# Design review: a minibinder against a bacterial carbohydrate-binding domain-containing protein

The target was a bacterial carbohydrate-binding domain-containing protein.

Target sequence: MFERPEYVCYRAARPIVIDGRLDDPSWQGAPPVALCLADTGGTPRQATTCRLLWDESYLYVAFDCVDDDIWGITTERDRDIFNQEVVELFVDDDCDDYSYIEIEVSPLNAVLDLYMLNRGGVRRGLWDWNSSGLRTAVVVDGDPTRRGTLDRRWTVEIAVPMADFMTAPHLPPQAGDVWHVNLYRIDRGTAGDEYSAWSPPGKIDFHTPERFGRLVFSDRAV

Starting binder: RRPLPDRPARIIIDLELDEPTTVTVEIEVDTDKGTEIVRVTARTNGYGAAYAQVSPDPIKVTVTVTDEDGTSVTVTVTSDKPNLVKVFVKVDN

Computed backbone of the complex, before any changes:
């Protein structure tokens, strides 16, 4: 029987500066979580650590990605842009396992944001939805425009405006509120692709809202 | 589980149609204060969604989806969550 992992989301005492540098003091108070292989739950070759915080204005998410070949695709288009290096944030704010925000960020800070409806595996986007002020930033320790560079790390900061969570029962969240959330990474290394998740779907399919983890809001400030 | 009495009711309509088309979605909302009607025009690619905000505390929500040919489907629902209504409408042509 699958049990959703939980993450306690503390309140940021001060707004997080979205610059891709995970040096805001509040991040040190946010518990880290490590992503696992999406299909097996095992240990990925390329480690990813995530942290989440919130305040009245935003949900904040940090990704800290180890990578021995960080590579962006903005100059190398194949047939599917979202088949490149990417981190992903999915938020089902009313826990209905059906509707959720999807945010994708690449090492070159290319961003995709969608409001998704997923009924029985048939997916569709809300055609009138726009993020009201999504902020993202990426810092790369390496050269994301060249393959084969011995790279170490890329970090992502995301701030999602609370107004974007239009189905949440309370905005801002109240202490004890629960959203269903997942955090993903696709690593497109030269040795093959690797799919990682906080709460593993048990298959290579990130659109599995019934397997999202539980984000539990706390008023404790850090 | 505290209430959102001041927050508008949020209506999400999940659409499935046989073919890509433009639709008019008419949302009629009955509250103890009266009836509101909201219209949204949307293009679908066989699947789509629409969203509206209306006065809080709906008693009944009636959604009529009309395609370019004038074919329409009407669905009436009540919410089981405070001020949140999600409804699925399938239009067969």
């Amino acid at each position: 029987m699958f049990e959703r992992p939980e993450y306690v989301c503390y309140r940021a005492a001060r707004p997080i500066v979205i610059d891709g540098r995970l040096d805001d003091p509040s991040w040190q108070g946010a518990p880290p979580v490590a992503l696992c292989l999406a299909d097996t739950g095992g240990t990925p070759r390329q480690a990813t650590t995530c942290r989440l915080l919130w305040d009245e204005s935003y949900l904040y998410v940090a990704f800290d990605c180890v990578d021995d070949d960080i590579w962006g695709i903005t100059t190398e288009r194949d047939r599917d842009i979202f088949n490149q290096e990417v981190v992903e944030l999915f938020v089902d704010d009313d826990c209905d396992d059906y509707s959720y925000i999807e945010i994708e960020v690449s090492p070159l800070n290319a961003v995709l944001d969608l409001y998704m409806l997923n009924r029985g595996g048939v997916r569709r986007g809300l055609w009138d939805w726009n993020s009201s002020g999504l902020r993202t930033a990426v810092v790369v320790d390496g050269d994301p425009t060249r393959r084969g560079t011995l790279d170490r790390r890329w970090t992502v900061e995301i701030a999602v405006p609370m107004a974007d969570f239009m189905t949440a029962p309370h905005l801002p969240p109240q202490a004890g509120d629960v959203w269903h959330v997942n955090l993903y990474r696709i690593d497109r290394g030269t040795a093959g692709d690797e799919y990682s998740a906080w709460s593993p779907p048990g298959k290579i399919d990130f659109h599995t809202p019934e397997r999202f983890g539980r984000l539990v809001f706390s008023d404790r400030a850090v | 589980r505290r209430p959102l009495p001041d927050r508008p009711a949020r209506i999400i309509i999940d659409l499935e149609l046989d073919e890509p088309t433009t639709v008019t979605v008419e949302i009629e909302v009955d509250t103890d204060k009266g009836t509101e009607i909201v219209r949204v025009t949307a293009r679908t690619n066989g699947y789509g969604a629409a969203y509206a905000q209306v006065s809080p505390d709906p008693i009944k929500v009636t959604v009529t989806v009309t395609d370019e040919d004038g074919t329409s489907v009407t669905v009436t629902v009540t919410s089981d969550k405070p001020n949140l209504v999600k409804v699925f409408v399938k239009v067969d042509n």

Every structure and outcome here reflects a model's prediction of the interface, and none was measured in a laboratory.

## Step 1: V85L

V85L, in the binder's seventh strand, scored level with the starting design, which remained the incumbent. Neither valine nor leucine made steady contact with the target, so the added bulk probably had little to act on.

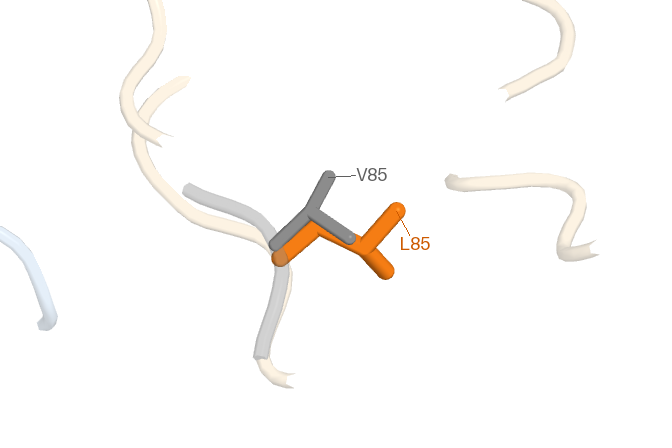
V85L with the old binder overlaid on the new pose, the old side chain gray and the new one orange; target residues, blue in close-ups, are too distant to appear. Each close-up shows one of several predicted models, with close polar atoms joined by dashes; some don't hold up in repeat predictions, and the text doesn't count them.

## Step 2: L4Y/V85L

L4Y/V85L was computed to be favorable and became the incumbent. In the binder's N-terminal loop, Leu4 had lacked a steady partner. Tyr4 hydrogen-bonded to the backbone of target Glu56 and lay against target Met162, Ala163 and Leu171, while binder Leu85 only grazed target Met166. The pose shifted, and binder Arg10 gained a salt bridge to target Asp164.

Because V85L alone had been neutral, the tyrosine was the likely source of the gain. Its ring could cover a nonpolar patch while its hydroxyl offered a polar anchor.

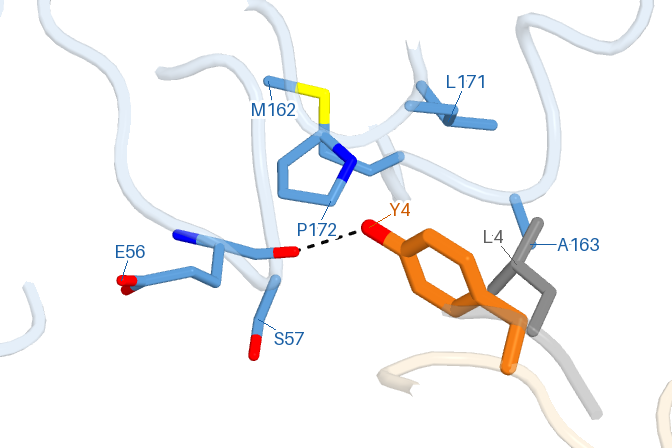
L4Y, with the old binder overlaid on the new pose, near target Glu56, Met162, Ala163 and Leu171.

## Step 3: R10P/F88R

R10P/F88R scored far below the incumbent and was dropped. Binder Arg10, in the first strand, had engaged target Asn130, Asp164 and Met166, and binder Phe88, in the seventh, had rested on target Arg119. The edited binder could not be placed reliably. Proline may have disrupted the strand, or the new arginine may have been repelled by Arg119, but their effects could not be separated.

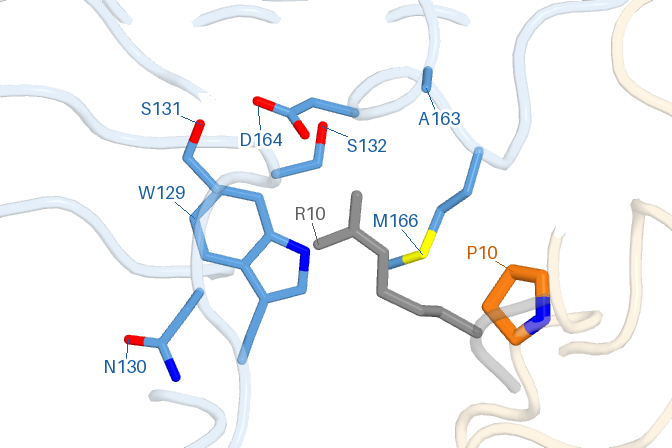
R10P beside target Trp129, Asn130, Asp164 and Met166.

## Step 4: I12L

I12L made the design less likely to bind, by the model, and was not kept. From the binder's first strand, Ile12 had reached target Tyr115, Leu117 and Leu126, whereas leucine retained only Tyr115. Since the side chains are isomers, this hydrophobic patch appeared sensitive to where the chain branched.

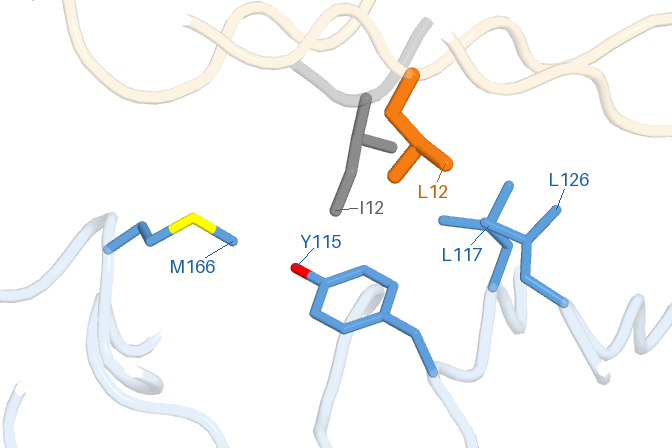
I12L among target Tyr115, Leu117, Leu126 and Met166.

## Step 5: L84G

L84G scored far above the incumbent and replaced it. Leu84, in the binder's seventh strand, had made no steady target contact, and glycine merely brushed target Met166. Elsewhere, binder Tyr51 gained packing against target Asp128, as did binder Lys86 against target Ser99, while binder Pro3 left target Pro172. These small changes did not explain so large a gain, though glycine may have eased local strain.

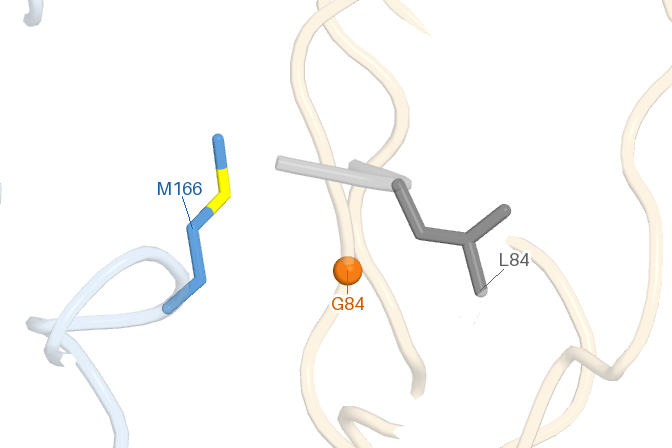
L84G near target Met166, with the old binder overlaid on the new pose.

## Step 6: I13V/K86Q

I13V/K86Q was computed to be neutral, and the incumbent stood. Binder position 13, in the first strand, made only marginal contact with target Leu117 either way. In the seventh strand, binder Lys86 had formed salt bridges with target Asp94 and Asp96. Glutamine gave these up but hydrogen-bonded to target Tyr98, Ser99 and Tyr115, suggesting that the positive charge was replaceable.

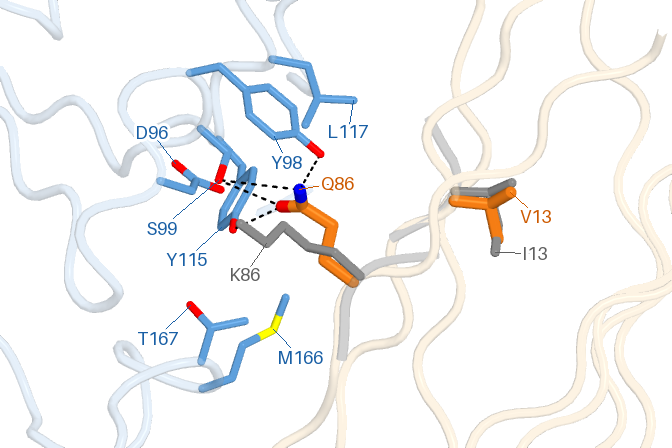
K86Q and I13V with target Asp96, Tyr98, Ser99, Tyr115 and Leu117.

## Step 7: R10T/I12V

R10T/I12V scored about the same as the incumbent and was not carried forward. Binder Thr10 touched target Met166 in place of arginine's contacts with target Trp129, Asn130 and Asp164. Binder Val12 preserved isoleucine's packing against target Tyr115, Leu117, Leu126 and Met166. Both new residues are beta-branched and suit strands, which may explain the tolerance, although opposing effects could also have cancelled.

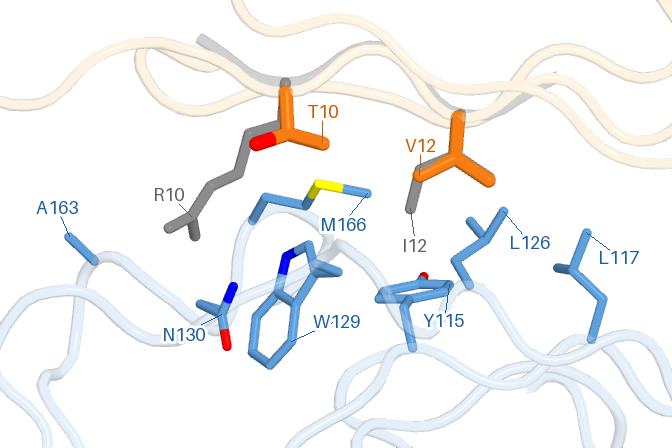
I12V and R10T with target Tyr115, Leu117, Leu126, Trp129 and Met166.

## Step 8: D14K

D14K was computed to be strongly unfavorable and was discarded. Asp14, in the binder's first strand, had lain against target Leu117 and formed salt bridges with target Arg119 and Arg124. With lysine, the model found no dependable arrangement of the complex. The likeliest cause was a positive charge facing those arginines, which would turn attraction into repulsion.

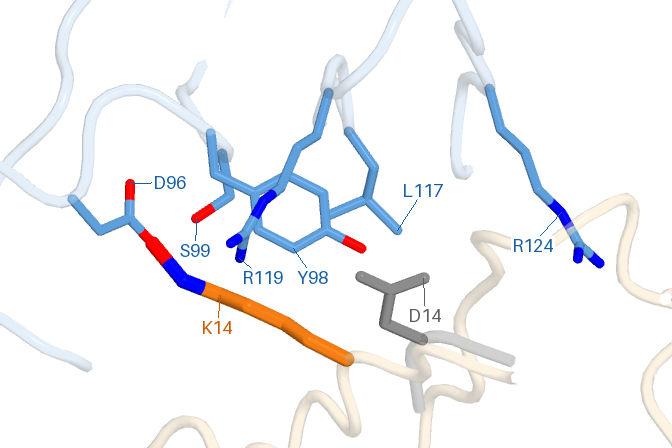
D14K near target Tyr98, Leu117, Arg119 and Arg124.

## Step 9: I12M

With I12M, the design scored below the incumbent and was set aside. Binder Met12 still reached target Tyr115, Leu126 and Met166 but missed Leu117, as leucine had. Isoleucine and valine both held that contact, so a branch close to the backbone seemed to fit better than a longer, flexible chain.

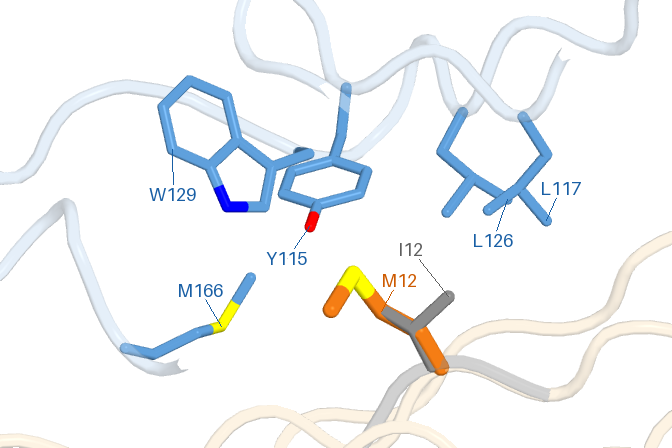
I12M among target Tyr115, Leu117, Leu126, Trp129 and Met166.

## Step 10: G48W/Y51N

G48W/Y51N left the design about as likely to bind, by the model, and the incumbent stayed. Both positions lay in the binder's fourth strand. Trp48 lost glycine's backbone hydrogen bond to target Arg124 and found no steady partner. Asn51 exchanged tyrosine's packing against target Asp128 and Trp129 for a hydrogen bond to Asp128. The salt bridge from binder Arg10 to target Asp164 also disappeared, while new contacts, including binder Pro82 with target Pro169, may have compensated.

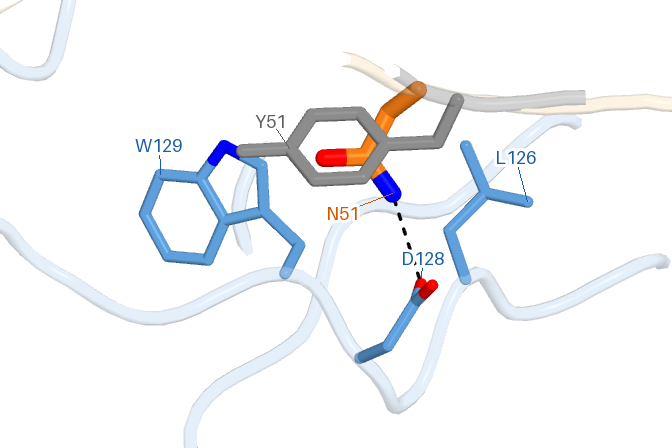
Y51N beside target Leu126, Asp128 and Trp129.

## Step 11: N83L/K86I

N83L/K86I scored above the incumbent and took its place. In a binder loop, Leu83 kept asparagine's contact with target Met166 and added target Ala163. Binder Ile86 surrendered lysine's salt bridges and hydrogen bond, settling against target Tyr98, Tyr115, Leu117, Met166 and Thr167. This largely nonpolar surface plausibly suited hydrophobic side chains better, despite the acidic residues nearby. Neither edit was tried alone, so the credit belonged to the pair.

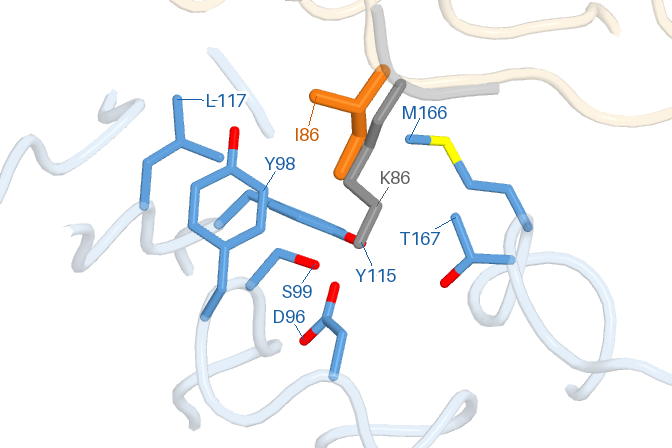
K86I among target Tyr98, Tyr115, Leu117, Met166 and Thr167.

## Step 12: L85F

L85F scored on a par with the incumbent and was not adopted. Like leucine, binder Phe85 only skimmed target Met166, and neighboring Ile86 lost its contact with target Leu117. Side chains alternate sides along a strand, so position 85 probably faced mostly away from the target.

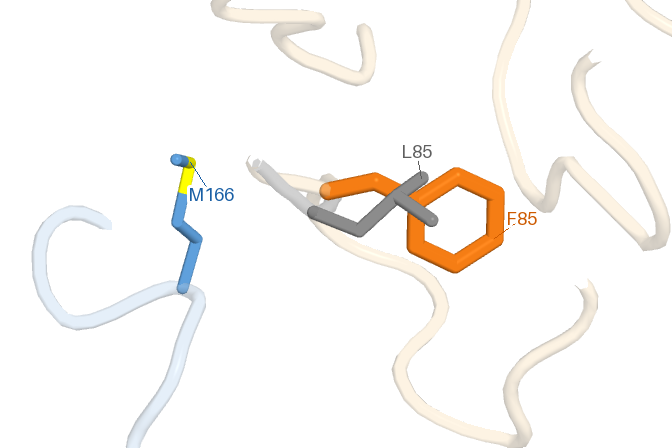
L85F near target Met166.

## Step 13: I86G

I86G made the design far less likely to bind, by the model, and was rejected. Binder Ile86 had spanned target Tyr98, Tyr115, Leu117, Met166 and Thr167, but glycine kept just a glancing contact with Met166. Binder Phe88 picked up target Tyr98 and Leu117 without rescuing the result. Removing the side chain probably left a gap in the interface and may also have loosened the strand.

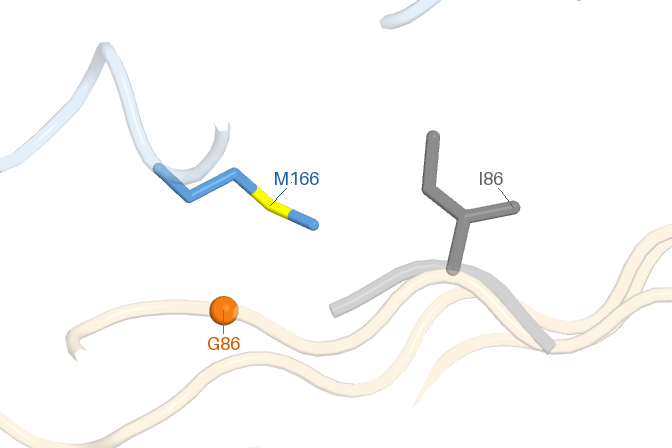
I86G near target Met166, with the old binder overlaid on the new pose.

## Step 14: R10M

R10M was computed to be unfavorable, leaving the incumbent in place. Binder Arg10 had leaned on target Trp129, hydrogen-bonded to the backbone of target Asn130 and paired with target Asp164. Methionine touched only target Met166. Threonine had made the same trade without penalty alongside I12V, so the lost contacts were not a full explanation. Threonine's strand preference, or its companion edit, may have made the difference.

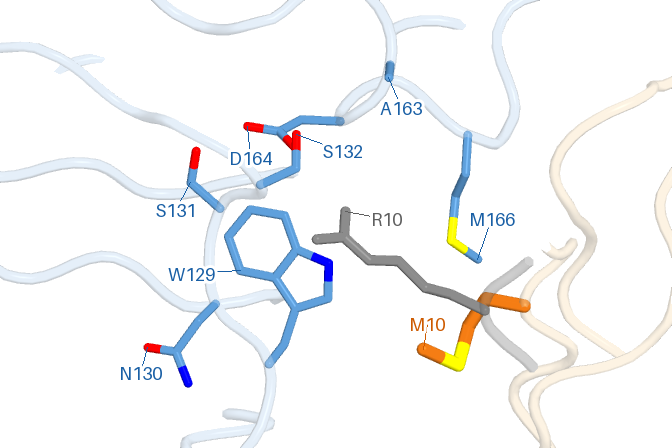
R10M beside target Trp129, Asn130, Asp164 and Met166.

## Step 15: R10M/Y47G

R10M/Y47G scored far below the incumbent and was not retained. Binder Met10 again reached only target Met166. Tyr47, in the binder's fourth strand, had covered target Val122 and Arg124, whereas glycine scarcely met Arg124. Binder Ile12 also lost target Tyr115 and Leu117. The drop exceeded that of R10M alone, suggesting that the tyrosine mattered, at least in this background.

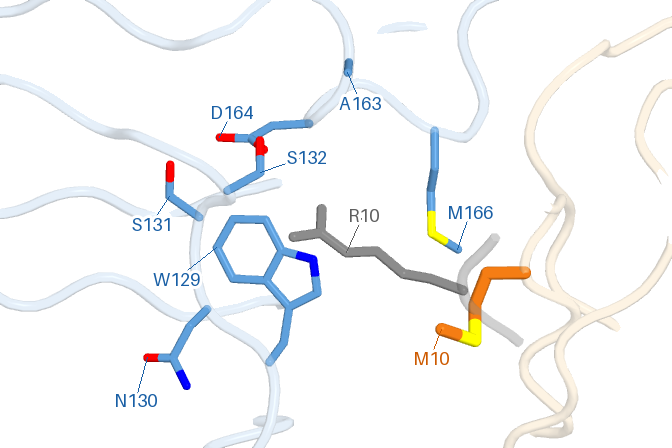
R10M from the paired edit, with target Trp129, Asn130, Asp164 and Met166.

## Combined edits: L4Y/N83L/L84G/V85L/K86I

The best design was the incumbent from step 11. It scored far above the starting design, and its interface was predicted with confidence.

Final binder: RRPYPDRPARIIIDLELDEPTTVTVEIEVDTDKGTEIVRVTARTNGYGAAYAQVSPDPIKVTVTVTDEDGTSVTVTVTSDKPLGLIVFVKVDN

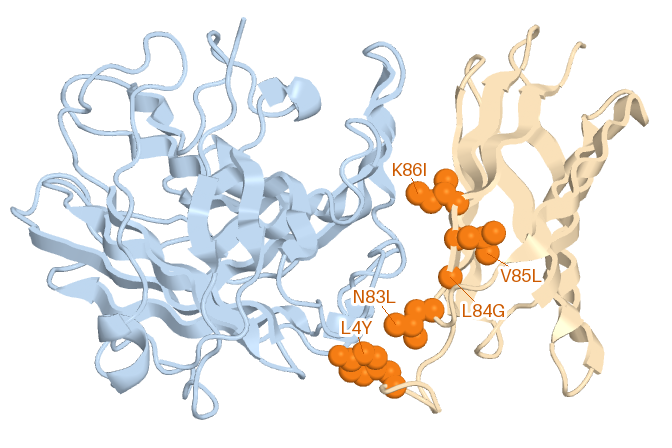
The final complex, with the target pale blue, the binder pale orange and side chains that differ from the start as orange spheres.

## What this target wants from a binder

The predictions favored hydrophobic coverage of target Tyr115, Leu117 and Met166, supplied by isoleucines at binder positions 12 and 86. Position 12 appeared to need beta branching, while Ile86 arrived together with binder Leu83. Tyrosine at binder position 4 extended the coverage to target Met162, Ala163 and Leu171, and glycine was strongly preferred to leucine at binder position 84, for unclear reasons.

Around that core, the model favored an acidic side chain at binder position 14, facing target Arg119 and Arg124, and probably an aromatic ring at 47, over target Val122 and Arg124. Arginine suited binder position 10, although threonine was tolerated alongside Val12. The substitutions tried at binder positions 13, 48, 51 and 85 showed no clear effect, though only 85 was varied alone.

In the binder, the predictions argued against lysine at 14, glycine at 86, leucine or methionine at 12, and methionine at 10. Glycine at 47, proline at 10 and arginine at 88 were also suspect, but each was tried only in a pair.